User: The target is an IS110 family transposase from Corynebacterium: MAYDFVIGMDVGKYFHHACVLDPQGRQVLSKRINQHEGSLRKIFGKFLTSDAEVLVVVDQPNNIGRLTVTVAQAIGADVRYLPGL

The starting design is a 93-residue minibinder: SREVERIIERGRAEQERLEEEFRRRYPELGAELEEKARQLAKKFRMYSLYLLFKAEKGKATAAEVEASLRRMLERNRESMEEAVEKAERARRQ

In silico complex, binder last:
Amino acid sequence: MAYDFVIGMDVGKYFHHACVLDPQGRQVLSKRINQHEGSLRKIFGKFLTSDAEVLVVVDQPNNIGRLTVTVAQAIGADVRYLPGL
Amino acid sequence: SREVERIIERGRAEQERLEEEFRRRYPELGAELEEKARQLAKKFRMYSLYLLFKAEKGKATAAEVEASLRRMLERNRESMEEAVEKAERARRQ
């Protein structure tokens, strides 16, 4: 059995805003996360278990989002960028 | 899958029409409704990517994607209605 979440990251220079949706599209978490590897690992790891698939969606592909993408990929989450308008 | 992508695109258009409907109907509530609309549009895009990802992995059919998006659009309309009620109540005070 796999339980899937999507974690949306509004990335910022000092802080991020994380929004987590469950398979029905309901918001199960909304939280400010420091621009820090440990903080990012903690939030992603909360939802990424051995049986779960997690999609991390980042709103900016630039340097500001690089740590978020790097950490998400390092722990085994799939990463996508949020489509533009 | 191109079918799933088309379903998502139609859903996006429906979300945009929902936003336009409320902007037109309640122009005096602009700032509060714009922020809520932005939040809901973002959640819609995130969920659409999630559904696309599931379909790519064979964990969702096109019909399931369409049904899931329809349910989210219904919830988004309800959220906009709640935002209107809250804003109107605040203005009467």

Where do they meet?

Model: Every structure and outcome here is a computed prediction, not a measurement. The binder's second helix lies across target strands carrying V6, G8, C19, L21, L55 and V57, with D10 at one edge. The target loop from P23 to Q27 meets both that helix and the third.

User: What is the net effect on binding of Y47T with F53L?

Model: On the binder's second helix, Y47 rests against target L21 and P23 to G25, hydrogen-bonding to the P23 backbone, while F53 touches target L55 and D78. The prediction is a net loss, so the starting design remains the current lead. The variant has no reliable placement; losing both rings may leave too little surface against the target.

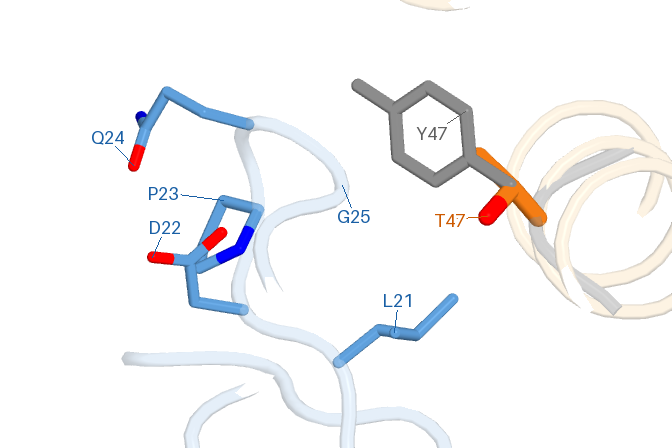
Y47T laid onto the earlier pose, with the old side chain gray, the new one orange and target L21 to G25 blue. In every panel, a dashed line is a polar contact in that particular model; only those that persist from model to model count as bonds in the text.

User: How does predicted affinity change with K42I and Y47L?

Model: Binder K42, also on the second helix, forms a salt bridge with target D10, and Y47 covers the target's P23 loop. Predicted affinity falls. The new contacts are uncertain, but these aliphatic side chains can supply neither the salt bridge nor the hydrogen bond, which may matter.

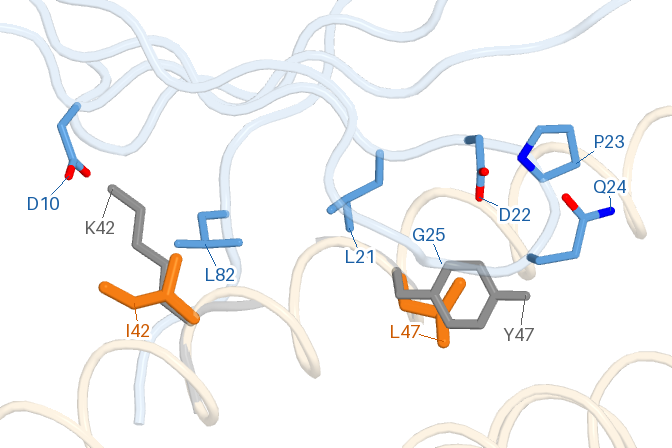
Y47L and K42I laid onto the earlier pose, near target D10, L21 and P23.

User: Tighter or looser after K42M, Y47L, L49Y and K57S?

Model: Binder K42 pairs with target D10, Y47 covers the loop, L49 touches target V57 and L82, and K57 pairs with target E53 and D78. Looser, by prediction. No dependable pose emerges. Lost salt bridges and a lost ring at 47 are plausible causes, but the swaps cannot be separated.

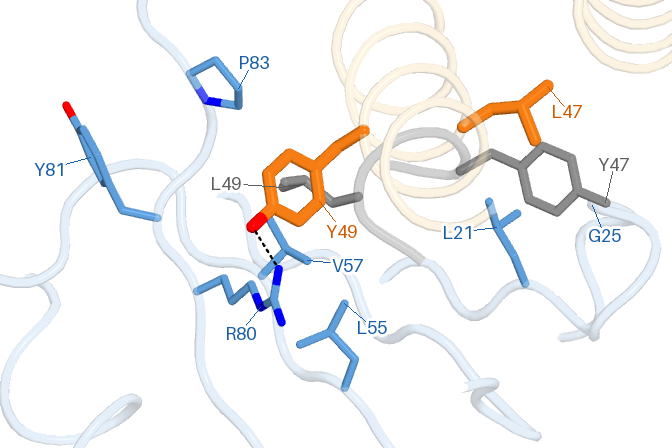
L49Y and Y47L with target L21, V57 and R80.

User: Does the binder hold on any differently with Q39I and L49Y?

Model: On the second helix, Q39 makes no lasting target contact, while L49 sits against target V57 and L82. Yes, it is predicted to hold on better, and both swaps enter the current lead. I39 still has no steady partner, and Y49 keeps only target L82. Elsewhere, binder K42 gains target L85, M46 gains target V6, and R45 hydrogen-bonds to the target's G84 backbone. The helix may settle differently, though neither swap alone can be credited.

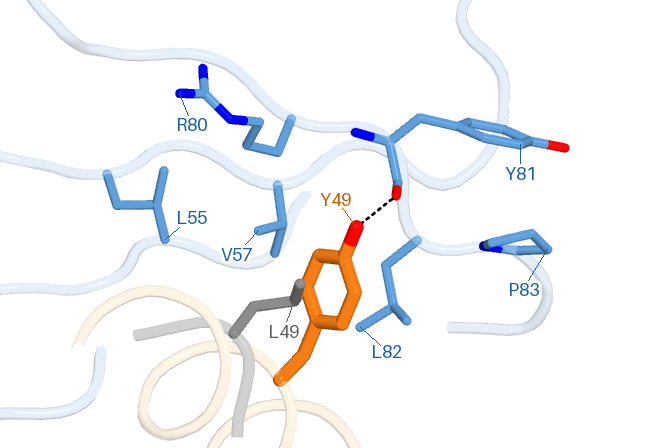
L49Y with target V57, R80 and L82.

User: Would you expect K42Y, R45L, Y47R and M72R to alter the complex's stability?

Model: Binder K42 touches target L85, R45 and Y47 bond to the target backbone at G84 and P23, and M72, on the third helix, grazes target G25. Yes, the complex is predicted to be greatly destabilised. Its arrangement is unresolved. Leucine cannot keep the hydrogen bond at 45, and added positive charges may sit poorly near target R26.

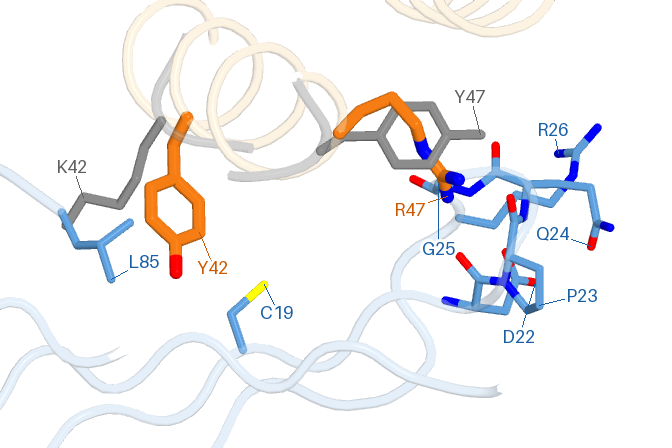
K42Y and Y47R laid onto the earlier pose, near target P23, R26 and L85.

User: What do K43F, Y49F, F53S and R75E do to binding overall?

Model: Binder K43 hydrogen-bonds to target Q27, Y49 touches target L82, and F53 lies against target L55 and R80. R75, on the third helix, bonds to the target's Q24 backbone beside R26. A large net loss is predicted, with no trustworthy pose. Glutamate might complement target R26, but any benefit seems outweighed, perhaps by serine uncovering target L55.

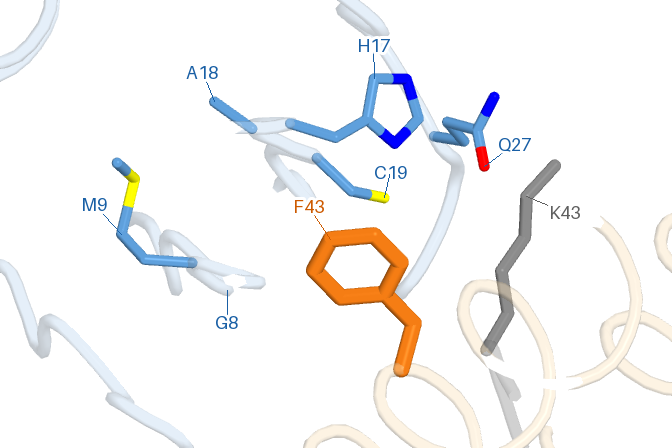
K43F with target H17, C19 and Q27.

User: Describe the change in predicted affinity from K42L and Y47W.

Model: Binder K42 leans on target L85, and Y47 lines the target loop, bonding to P23. Predicted affinity falls sharply. The binder cannot be placed reliably, so contacts do not reveal whether the lost charge, the lost hydroxyl or the larger ring matters.

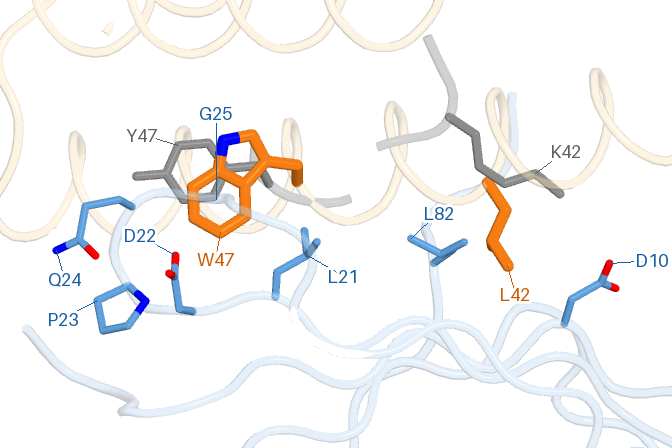
Y47W and K42L with target D10, L21 and P23.

User: Is binding tighter or looser with K43Q and Y50V?

Model: Binder K43 bonds to target Q27. Y50 nestles among target Y3, V6 and P23 and hydrogen-bonds to the Y3 backbone. Much looser, according to the prediction, and without a settled pose. Glutamine can still hydrogen-bond, so the likelier problem is valine, which lacks tyrosine's reach and suits a helix less well.

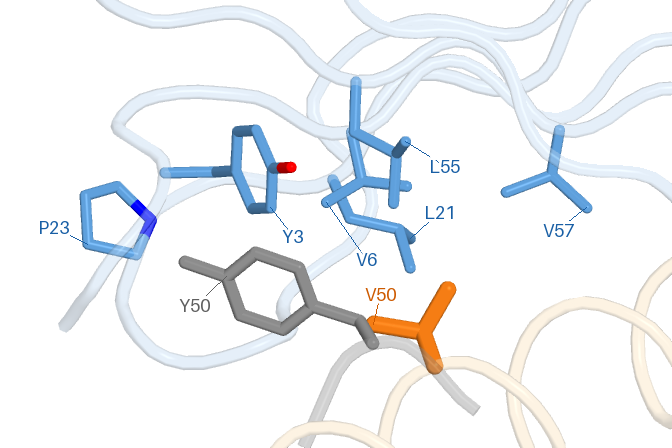
Y50V with target Y3, V6 and P23.

User: Do F53I and R75M change the binder's hold?

Model: Binder F53 contacts target L55 and R80, while R75 bonds to the target's Q24 backbone and rests against R26 despite their like charges. Yes, it is predicted to lose hold. I53 keeps the same partners, but M75 only brushes the loop. Other contacts shift, and binder R45 loses its bond to target G84. The hydrogen bond at 75 may be worth more than relief from repulsion, though F53I could also contribute.

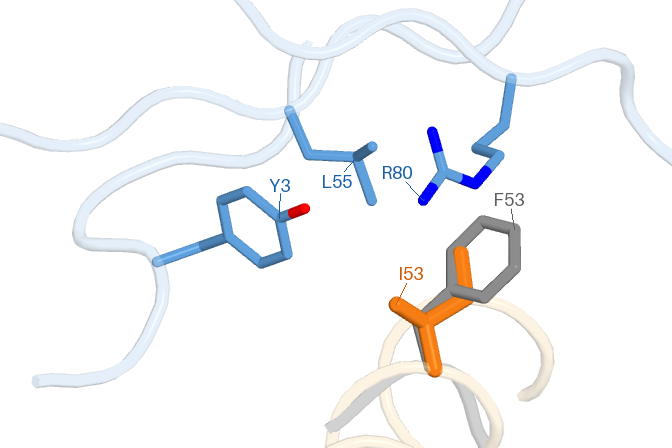
F53I with target Y3, L55 and R80.

User: Should R45Q and M72L affect the stability of the complex?

Model: Binder R45 bonds to the target's G84 backbone, and M72 skims target G25. Yes, strong destabilisation is expected. There is no firm pose to inspect. Glutamine may be too short to replace arginine, or branched leucine may fit poorly beside the loop.

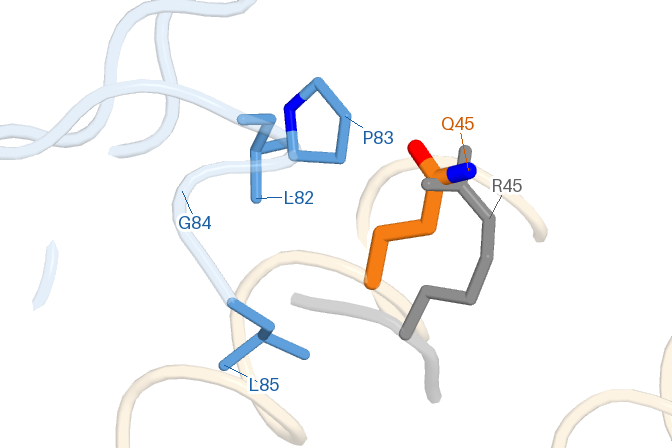
R45Q with target L82 to L85.

User: What is the net effect of Y47W with F53L?

Model: Binder Y47 lines target P23 to G25 and bonds to the P23 backbone, while F53 covers target L55 and R80. A net loss in binding is predicted. W47 keeps the loop and adds target L21 but lacks the hydrogen bond, and L53 leaves target L55 and scarcely reaches R80. Binder K42, K43 and R45 also lose contacts. Thinner packing at 53 is one plausible cause.

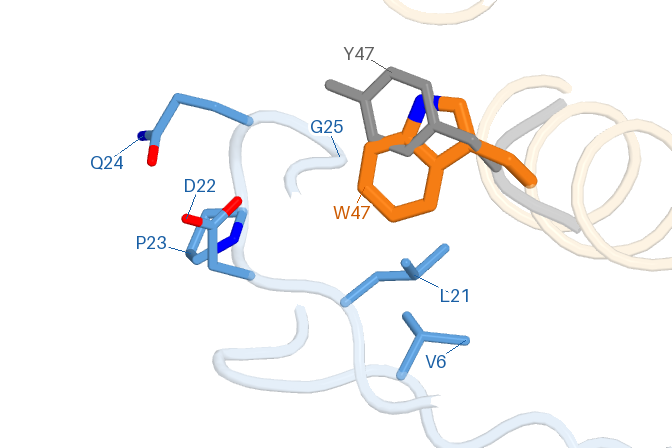
Y47W with target V6, L21 and P23.

User: What happens to predicted affinity with R45L, Y49M, K54R and K59L?

Model: Binder R45 bonds to target G84, Y49 touches target L82, K54 touches target M1, and K59, in a binder loop, touches target A2. Predicted affinity drops steeply. With changes this scattered and no credible placement, the cause stays open.

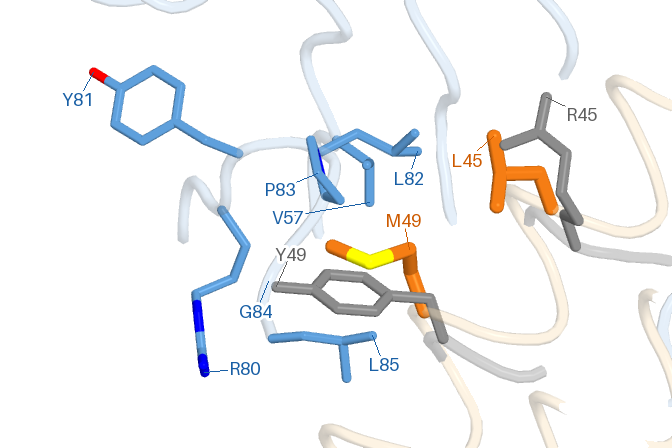
Y49M and R45L with target V57, L82 and G84.

User: Tighter or looser after Y49W and F53D?

Model: Binder Y49 rests on target L82, and F53 on target L55 and R80. Modelled binding is far looser, and the geometry is uncertain. Aspartate could in principle pair with target R80, but a short, charged side chain probably suits L55 badly. Tryptophan may also crowd its neighbours.

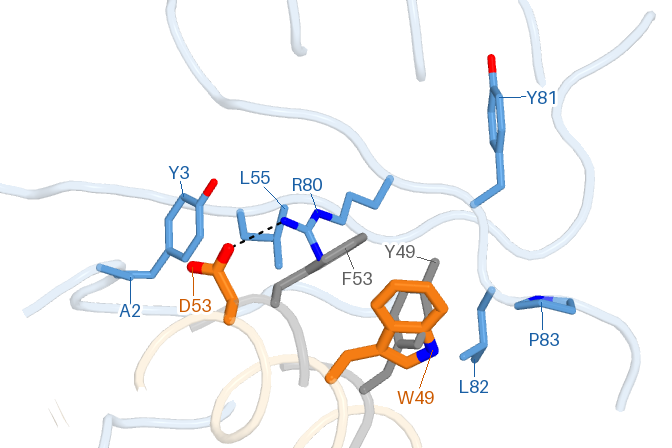
Y49W and F53D with target L55, R80 and L82.

User: Does the K42F and Y47I variant grip the target any differently?

Model: Binder K42 contacts target L85, and Y47 lies along the target's P23 loop. Yes, its predicted hold is much weaker. No clear pose results, but the outcome fits the idea that the loop prefers a broad ring at binder position 47, since variants with threonine, leucine or arginine there also lose ground.

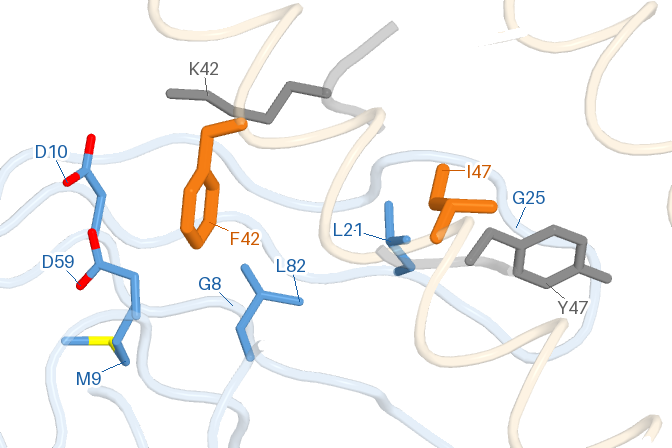
K42F and Y47I with target D10, L21 and G25.

User: Would you expect K59F and M72H to change complex stability?

Model: Binder K59 touches target A2, and M72 lightly meets target G25. Yes, the complex is predicted to be far less stable, with no convincing arrangement. Such modest original contacts do not explain so large a drop.

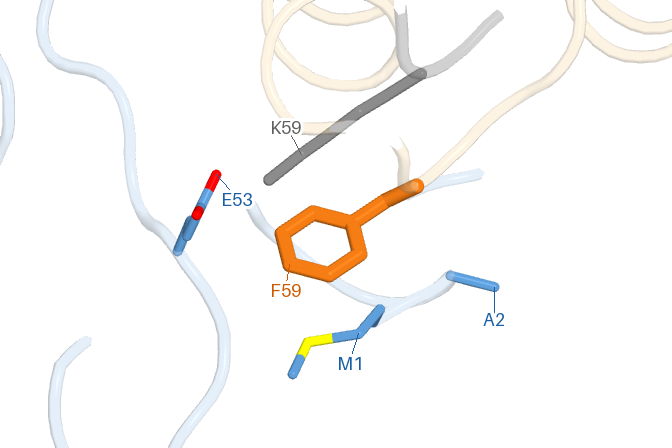
K59F with target M1, A2 and E53.

User: On balance, what do K42R and K59M do to binding?

Model: Binder K42 sits against target L85, and K59 against target A2. The computed result is a large net loss. The new contacts are unknown. Keeping the charge at 42 is not enough here, and every variant replacing K59 has fared much worse, so that lysine may matter, although it never changes alone.

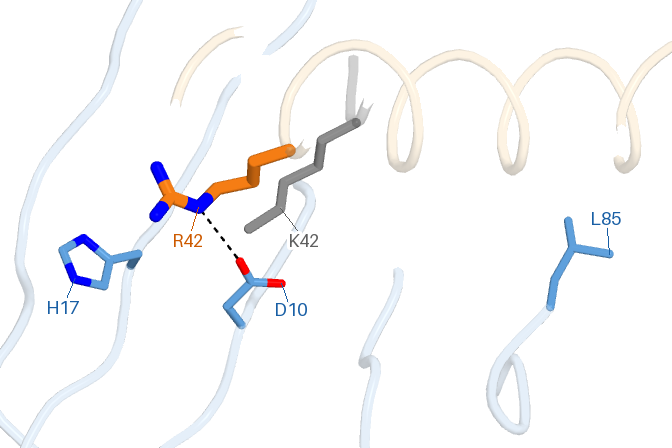
K42R with target D10, H17 and L85.

User: How does predicted affinity respond to K43Q and M46F?

Model: Binder K43 bonds to target Q27, and M46 lies over the target strands at V6, G8, C19 and L21. Predicted affinity rises sharply, and both swaps join Q39I and L49Y in the current lead.

Q43 keeps the bond to target Q27 and adds C19 and L21, while F46 reaches target G8, M9, C19, V57, D59 and L82. Binder Y47 and Y49 gain hydrogen bonds to target Q24 and R80, respectively, and K42 returns from target L85 to D10, though R45 loses target G84 and Y50 loses target P23. Target G8 has no side chain, so it probably leaves a hollow that a phenyl ring fills well. Q43 may contribute too, and neither swap is tested alone.

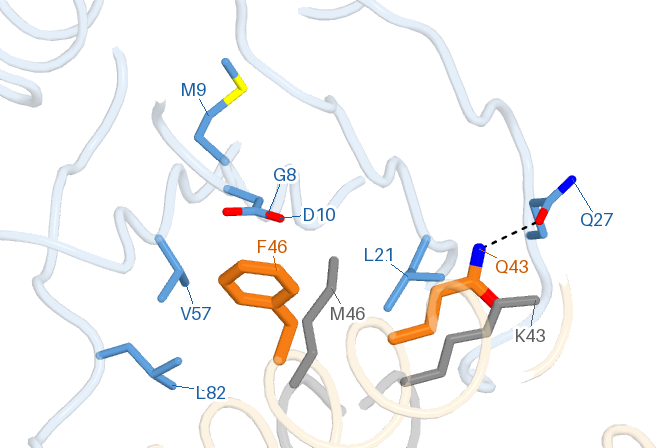
M46F and K43Q with target G8, Q27, V57 and L82.

User: Tighter or looser with K42M, Q43A, Y47W and F53Y?

Model: Binder K42 forms a salt bridge with target D10, and Q43 contacts target C19, L21 and Q27. Y47 bonds to the target backbone at P23 and Q24, and F53 touches target M1, L55 and R80. Tighter, by prediction, so this variant becomes the current lead.

M42 lies against target D10 and H17, A43 only grazes the old partners, W47 covers target L21 and the loop without those hydrogen bonds, and Y53 keeps its predecessor's contacts. Binder Y50 gains target Y3 and L55, while F46 loses target C19. Packing may compensate for the lost polar bonds. K42M and Y47W both appear in losing variants too, so their value may depend on neighbours such as binder F46.

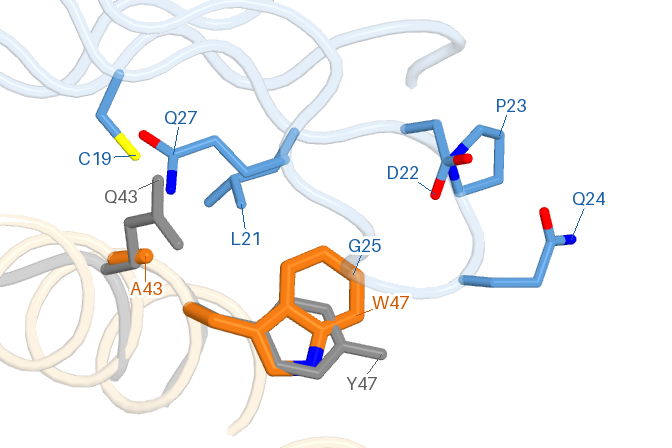
Y47W and Q43A with target C19, L21, P23 and Q27.

User: Which design is best overall?

Model: That variant, which is predicted to bind far better than the start. Relative to the starting design it carries Q39I, K42M, K43A, M46F, Y47W, L49Y and F53Y: SREVERIIERGRAEQERLEEEFRRRYPELGAELEEKARILAMAFRFWSYYLLYKAEKGKATAAEVEASLRRMLERNRESMEEAVEKAERARRQ

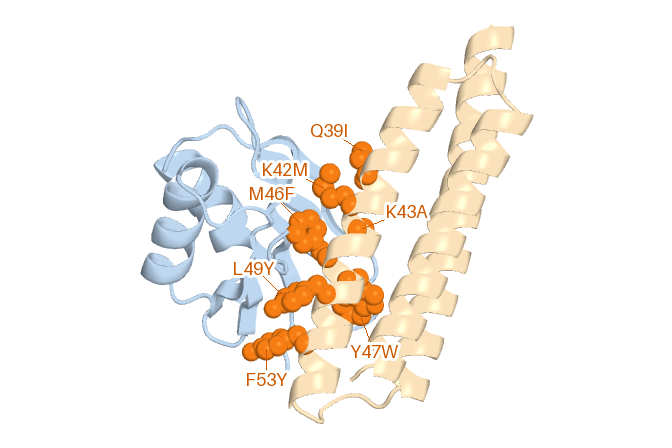
The final complex, with the target pale blue, the binder pale orange and side chains that differ from the start as orange spheres.

User: What does this target want from a binder?

Model: The predictions favor an aromatic face on the binder's second helix. F46 covers target G8 and V57, and tyrosine or tryptophan at 47 lines the target's P23 loop. Y49 lies against target L82 and bonds to R80, Y50 covers target Y3, V6 and L55, and phenylalanine or tyrosine at 53 spans target L55 and R80.

At the edges, the best model places nonpolar I39 and M42 against target H17 and tolerates a small residue at 43. Binder arginines complete the rim: R38 pairs with target D10, R45 rests on target L82, and R75 bonds to the target backbone at Q24 and G25.

The predictions disfavor variants that give up the rings at binder positions 47, 50 or 53, or that replace R45, K59, M72 or R75. Because every variant combines swaps, these preferences are inferred from combinations and may shift with the surrounding residues.